# A minibinder against the helical face of a DUF4398 protein

The target is a DUF4398 domain-containing protein from Oxalobacteraceae, and the sequence used here may be a single domain of it.

Target sequence: MLTTSDVSNLVKLETEYHAAVEHRSAAREVANSADFQFRATLEVCEHAINLQRALEKNRFHEAEEAYTPAHRMLMNMQYKARDLYRHADEAYKDAHTAAEKSFYAVKEARVSATSGAPQTHSGTDEILLKDIS

The site is almost entirely helical. Alanines, leucines, methionines and other nonpolar residues lie among polar and charged ones, and a loop contributes a phenylalanine. The binder, 88 residues long, meets this surface with its first helix, several strands and their loops.

Starting design: ELSLVEAAEGVAAVFAADGFPLRVRREDDGRRVEVYRLLDWVLRVEIEDDEDDDRRRVRLTITNEEEGETVTIEASFPLTEEQRRRLR

Predicted starting complex, target first:
């Protein structure tokens, strides 16, 4: 039997769940973008080593003097991209945990709100959690 | 082994990866300028061929816009036979 209090609680929890899912999705996009940027900086630094070799091979002394600060700037770019990715990845994992907790809060409230209210079904819950990760 | 031009173009190619850096490309009369952006960094690649001197100049400028720091690497070398054929 659904009471007015039960309905209000379910609406609140479902609203919180949808908000958590939206937040997680945004956090995932941020993490994906940061991952792409970090991987791009790895490739840039790899090519910078090849540039150093070419400068040394061709004895471009003035260019060689500028290489060290250029390499330092490229390494700093890589370190910043790495740190941004790590923070974004942590934020995504936190958002995922929050969405997972909210999902189970809704599921438990649905069961408790009625005498024997059925689970939505087992397969959907597993698929949703799998897609979340 | 890679030449200086190939190494510089390799750096620029990573910056040009789809869906990421803004790219400005301008090519006119033996001069090519490409500008790429990644995070707070701007990479400017300038390649200029001097037909009178039979040389190619490559200039790489790396700027951190947040800190205002700029480093420039410039080198000049003879044009290859392939590059000379394109100009003639």
């Amino acid at each position: 039997m659904l009471t007015t209090s039960d309905v209000s609680n379910l609406v609140k929890l479902e609203t919180e769940y949808h908000a958590a899912v939206e937040h997680r999705s945004a956090a995932r996009e941020v993490a994906n973008s940061a991952d792409f940027q970090f991987r791009a900086t790895l490739e840039v630094c790899e090519h910078a080593i090849n540039l150093q070799r070419a400068l040394e091979k061709n004895r471009f002394h003035e260019a060689e003097e500028a290489y060290t600060p250029a390499h330092r700037m490229l390494m700093n770019m890589q370190y910043k991209a790495r740190d941004l990715y790590r923070h974004a990845d942590e934020a995504y994992k936190d958002a995922h945990t929050a969405a997972e907790k909210s999902f189970y809060a809704v599921k438990e409230a649905r069961v408790s709100a009625t005498s024997g209210a059925p689970q939505t079904h087992s397969g959907t819950d597993e698929i949703l959690l799998k897609d979340i990760s | 082994e890679l030449s200086l031009v190939e190494a510089a173009e390799g750096v620029a190619a990573v910056f040009a990866a789809d869906g990421f850096p803004l790219r400005v490309r301008r090519e006119d009369d033996g001069r090519r300028v490409e500008v790429y952006r990644l995070l707070d960094w701007v990479l400017r690649v300038e390649i200029e061929d001097d037909e009178d001197d039979d040389r190619r100049r490559v200039r790489l400028t790396i700027t951190n816009e947040e800190e205002g720091e700029t480093v420039t690497i410039e080198a000049s070398f003879p044009l290859t036979e392939e590059q000379r054929r394109r100009l003639r």

All structures here are computed, and every verdict on binding comes from a prediction about the interface, not from a measurement. Each candidate applies one or more swaps to the best design so far and is compared with it.

## Strand 4, helix 1 and the loop after strand 2

The first candidate is L60P, at a leucine in strand 4 of the binder that has no steady contact with the target. The swap is predicted to impair binding. The variant cannot be placed on the target with confidence. Proline lacks a backbone amide hydrogen and fits poorly in most strands, so it may disturb the sheet that holds other interface residues in position.

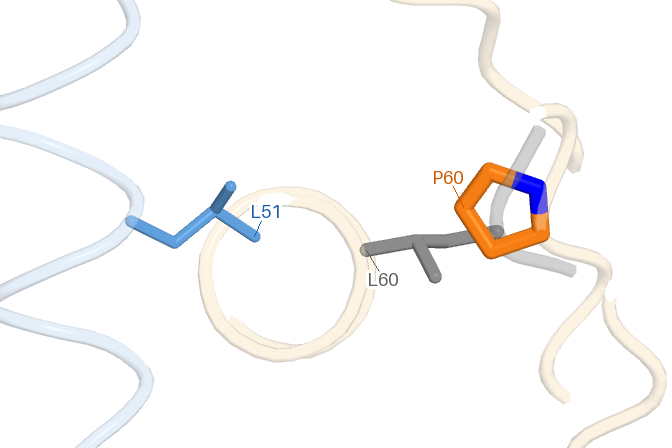
L60P near target L51, with the variant laid onto the earlier design's pose, the old side chain in gray, the new one in orange and the target in blue. Only one of the repeated predictions is pictured each time, with dashes for its possible hydrogen bonds; the text goes by what most predictions agree on, which may be fewer bonds.

V11L + D40L changes a helix 1 valine that rests against target H47 and a loop aspartate that forms a salt bridge with target K80. Together the swaps are predicted to impair binding. No reliable pose emerges. Losing the charge pair is a plausible cause, but this candidate cannot separate the two effects.

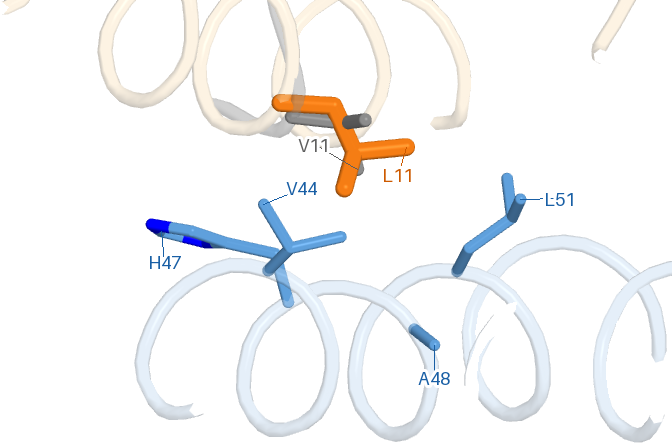
V11L beside target V44, H47, A48 and L51.

In L39F + E69D, the old loop leucine touches target Q37 and A81, while the strand 5 glutamate pairs with target R72 and lies against M73. Predicted binding stays about the same, and neither swap is kept. The phenylalanine also reaches target L84, whereas the shorter aspartate loses the salt bridge and only grazes M73. A gain may offset a loss, or both may matter little.

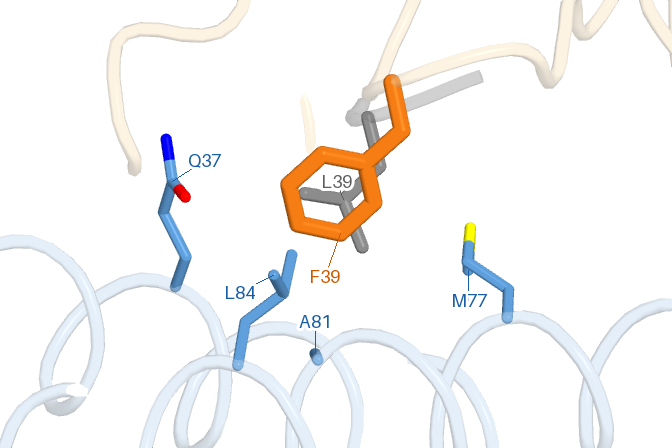
L39F with target Q37, M77, A81 and L84.

## Helix 1 and the far end of strand 5

V11L + F77E combines the swap at the valine touching target H47 with one at the strand 5 phenylalanine lying against target F60. This candidate is predicted to improve binding and becomes the best design so far. Binder L11 spans target V44 and H47, E77 brushes target N58, and binder L4 loses contact with target L55 and F60. The longer leucine may fill space between the helices, and glutamate may suit an exposed edge, though neither can take the credit alone. Since V11L is tolerated here, D40L looks the likelier problem in the earlier pair.

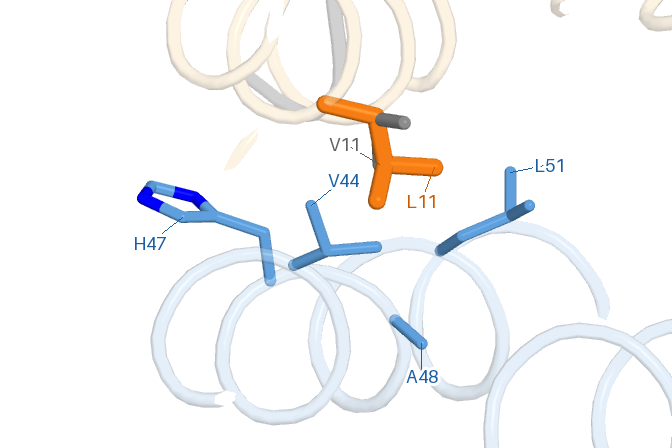
V11L facing target V44, H47, A48 and L51.

G10I puts a branched side chain on a helix 1 glycine that only just meets target H47. It is predicted to impair binding severely. The variant has no dependable placement, so the reason is uncertain. The helices may pass too closely here to admit an isoleucine.

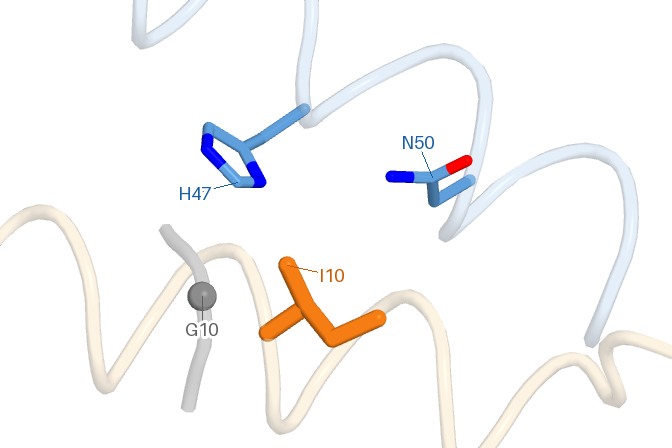
G10I near target H47 and N50, with the variant laid onto the earlier design's pose.

## The face of strands 4 and 5

Binder I62, in strand 4, sits against target M73 and L74. Exchanging it for tyrosine, I62Y, is predicted to impair binding. The ring keeps those neighbors and adds target A70, so lost contacts do not explain the result. This nonpolar patch may accommodate a compact aliphatic side chain more easily than a rigid ring bearing a hydroxyl.

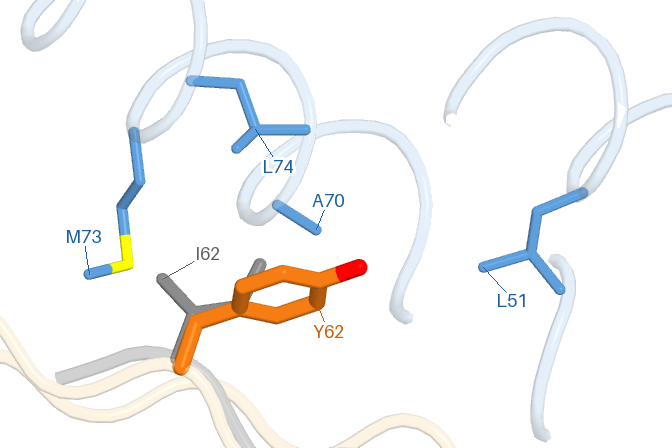
I62Y among target L51, A70, M73 and L74.

I73L alters the branching of a strand 5 residue that touches target L55, A63 and A66. This swap is predicted to impair binding. Of those partners the leucine retains only A66, although binder L4 regains target F60. Isoleucine branches next to the backbone, which generally suits strands and here seems to spread the side chain better across the target.

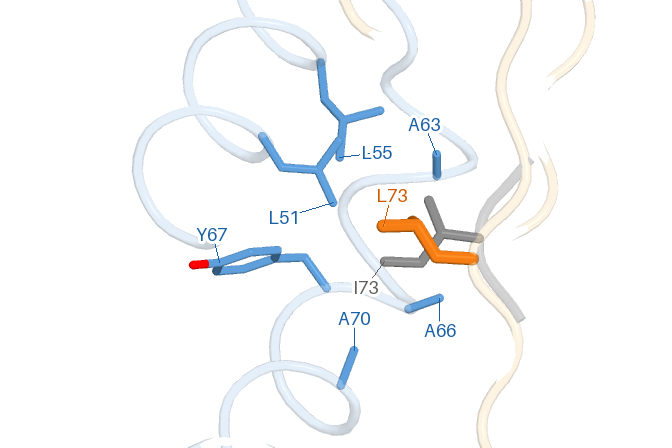
I73L with target L51, L55, A63, A66, Y67 and A70.

I62W + E77Y introduces aromatic rings at the isoleucine contacting target M73 and L74 and at the glutamate skimming target N58. The pair is predicted to impair binding greatly, and no trustworthy pose results. Crowding at binder position 62 would agree with the tyrosine result, but removing the glutamate could contribute as well.

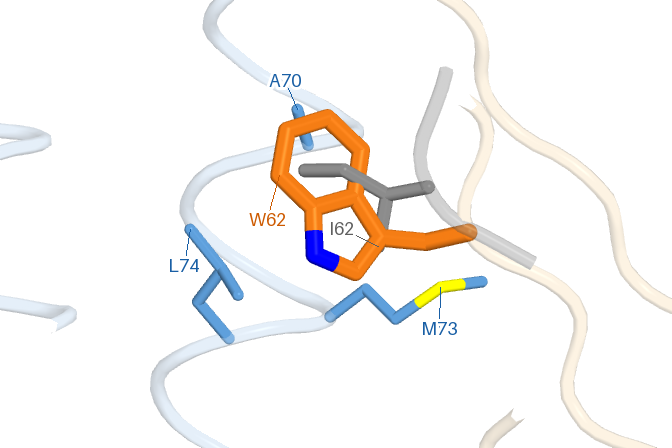
I62W beside target A70, M73 and L74.

## Helix 1 opposite target V44

V14E places a charge on helix 1, where the valine meets target A40, E43, V44 and H47. Binding is predicted to be essentially unchanged, and valine stays. The glutamate still lies along target E43, V44 and H47, despite bringing its negative charge close to that of E43. Its methylene groups may replace enough of the valine's packing to make the repulsion tolerable.

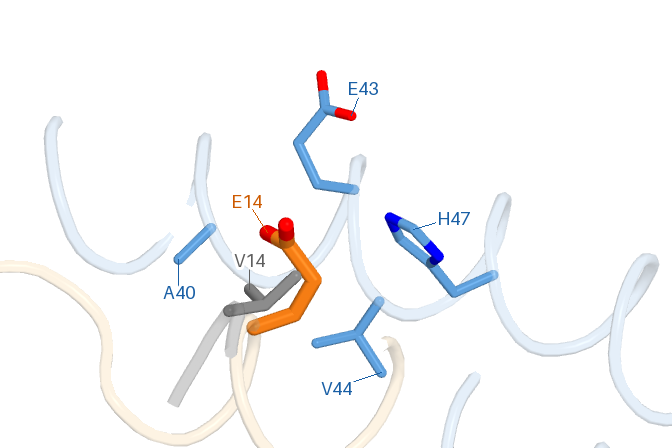
V14E opposite target A40, E43, V44 and H47.

The neighboring binder residue, F15, contacts target V44 and M77. Adding a hydroxyl through F15Y is predicted to impair binding. The tyrosine keeps V44 but loses M77. Elsewhere, binder V14 leaves target H47, while binder L4 picks up target L55 and F60. The likely cost is a polar group in a greasy space, where it gives up water without finding a good partner.

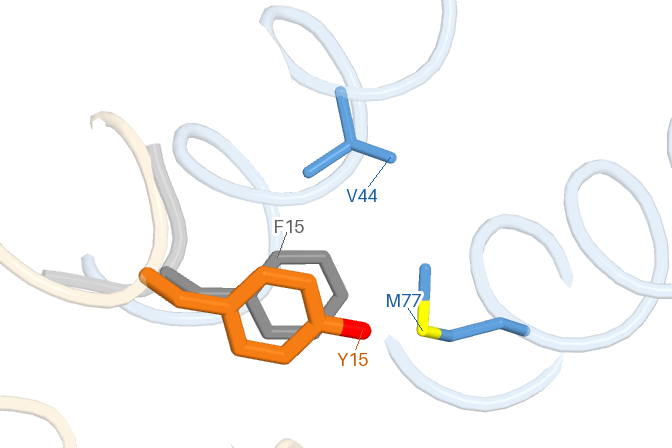
F15Y with target V44 and M77.

## Around the target's F60 loop

S76L replaces a strand 5 serine that lightly touches target F60. The swap is predicted to improve binding and is carried forward. The leucine itself makes only glancing contact with F60, but binder L4 now rests on target L55. The local contacts offer little explanation, and a small shift in how the binder sits may be responsible.

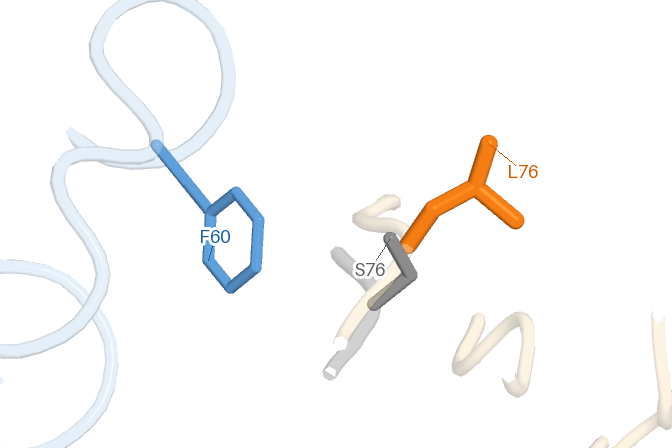
S76L near target F60.

A7L + L76K enlarges a helix 1 alanine tucked against target N50 and L51, and puts lysine in place of the leucine grazing target F60. The combination is predicted to impair binding sharply. The modelled complex is too uncertain to show new contacts. Leucine may wedge the helices apart, as suspected for G10I, though the lysine's share is unknown.

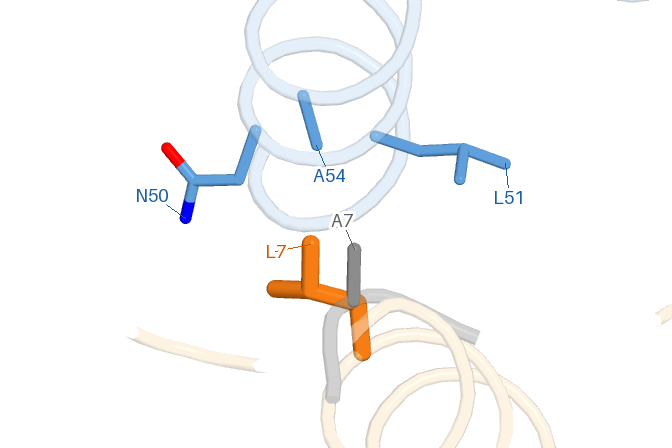
A7L facing target N50, L51 and A54.

E77F restores the starting phenylalanine in strand 5, where the glutamate sits at the fringe of target N58 and F60. This is predicted to impair binding by a wide margin. The ring only brushes F60, and binder F20 gains a contact with target A40. The single swap shows that the predictions prefer glutamate here in this background. The contacts do not say why, although an exposed position would plausibly favor a charge over a poorly buried ring.

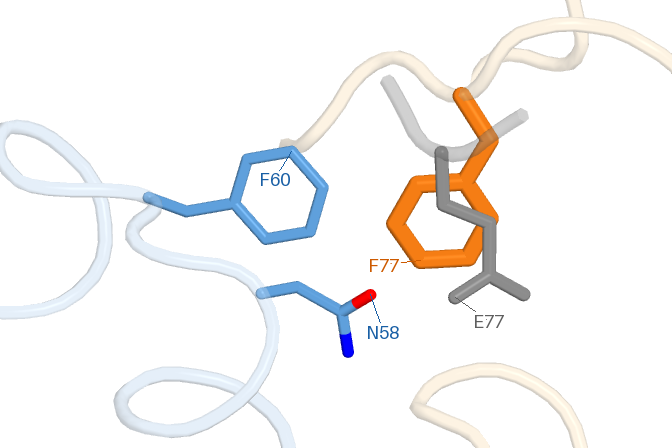
E77F beside target N58 and F60.

## The two ends of the interface

Binder D18, on helix 1, is just within reach of target F36. Trimming it with D18A is predicted to improve binding, and the alanine joins the best design so far. It settles against the F36 ring, while binder I73 loses target A63. A methyl group probably suits that aromatic surface better than a carboxylate, and alanine also favors helix formation.

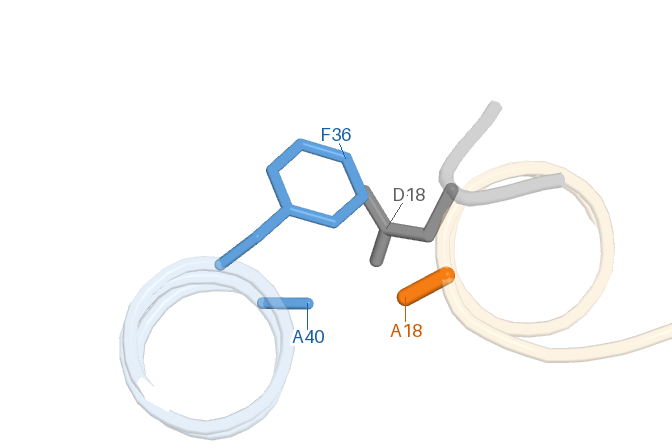
D18A with target F36 and A40.

At the opposite end, A75I enlarges a strand 5 alanine that lies against target F60. The candidate is predicted to impair binding. Isoleucine touches target L55 and A63 as well as F60, but binder L4 loses target A54 and F60, and binder E77 also loses F60. The added bulk appears to gain its contacts by displacing its neighbors.

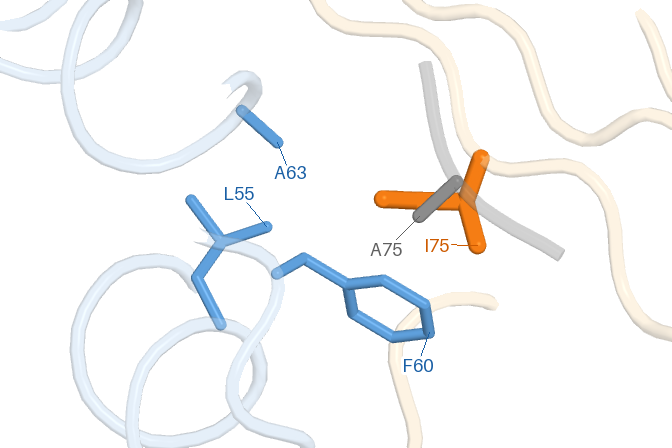
A75I among target L55, F60 and A63.

## Strand 3 and the flank of helix 1

W41L removes a strand 3 tryptophan that hydrogen-bonds to the backbone of target M73 and covers N76, M77 and K80. Little change in binding is predicted, so tryptophan remains. Leucine cannot make that bond but nestles against target M73, L74 and M77. Binder L39 also gains target M77, and binder I73 regains target A63. The new nonpolar packing may compensate for what is lost.

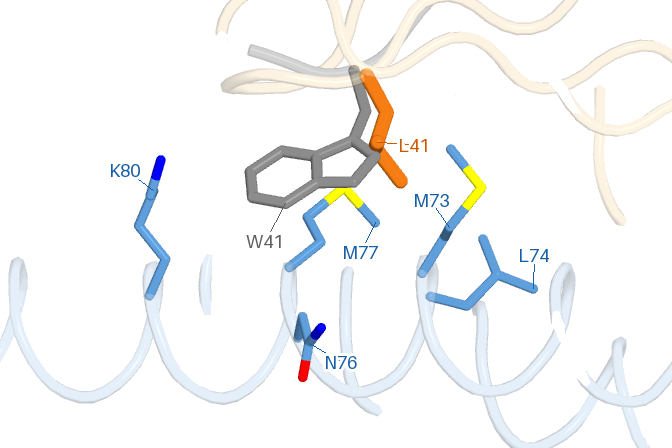
W41L with target M73, L74, N76, M77 and K80.

V14A shortens the helix 1 valine, which at this stage touches target A40, E43 and V44. The swap leaves predicted binding about level and is not adopted. Alanine still reaches E43 and V44, and several other contacts shift, with binder F15 meeting target L74. The valine's extra bulk seems dispensable.

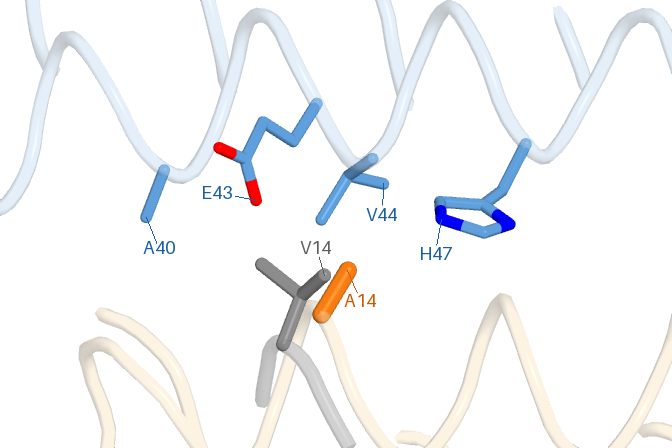
V14A opposite target A40, E43, V44 and H47.

V14R + W41L changes both the valine against target A40, E43 and V44 and the tryptophan against target M73, N76, M77 and K80. The pair is predicted neither to improve nor to impair binding appreciably, and it is set aside. Arginine lies along target V44 and H47 without forming a salt bridge to E43, while leucine again meets target M73, L74 and M77. Both positions appear tolerant, as the single swaps suggest.

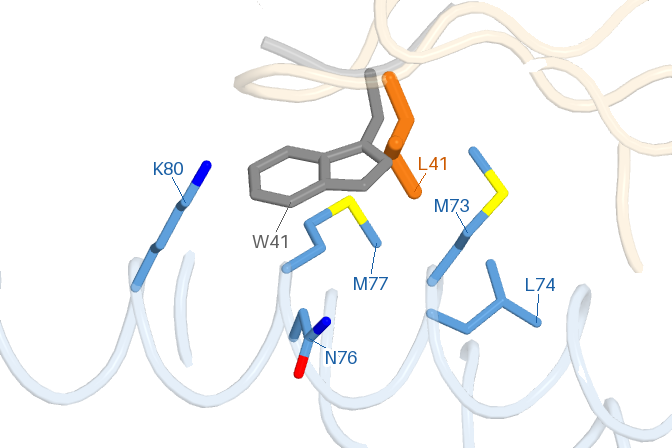
W41L beside target M73, L74, N76, M77 and K80.

## The whole interface

The best design overall carries V11L + D18A + S76L + F77E. It is predicted to bind far better than the starting design, and its interface is modelled with confidence.

Final design: ELSLVEAAEGLAAVFAAAGFPLRVRREDDGRRVEVYRLLDWVLRVEIEDDEDDDRRRVRLTITNEEEGETVTIEALEPLTEEQRRRLR

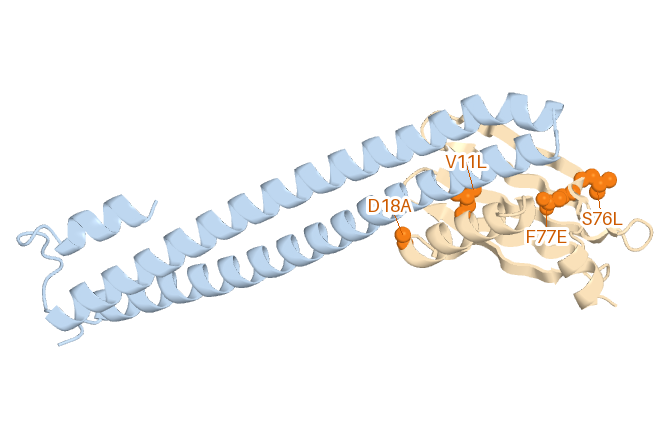
The final complex, with the target in pale blue, the binder in pale orange and the side chains that differ from the start as orange spheres.

The predictions favor a closely fitted, mostly nonpolar surface. On binder helix 1, that means phenylalanine at 15 against target V44 and M77, and alanine at 18 against target F36. Leucine at 11 fits over target V44 and H47, though it is never tested alone. Glycine is much preferred to isoleucine at binder position 10, and position 7 probably needs to stay small too.

On the binder's sheet, the favored residues are isoleucine at 62 for target A70, M73 and L74, isoleucine at 73 for target L55 and A66, and alanine at 75 for target F60. Near that target loop, binder position 76 does better with leucine than serine, and 77 much better with glutamate than phenylalanine. There is more freedom at binder position 14, which accepts small or charged residues, and at 41, where leucine serves about as well as tryptophan.

The predictions argue against proline at binder position 60, a hydroxyl on the ring at 15, aromatic residues at 62 and 77, leucine at 73, and added bulk at 10 or 75. Replacing binder D40 with leucine is also suspect. On this target, a larger side chain can touch more residues and still lower predicted binding.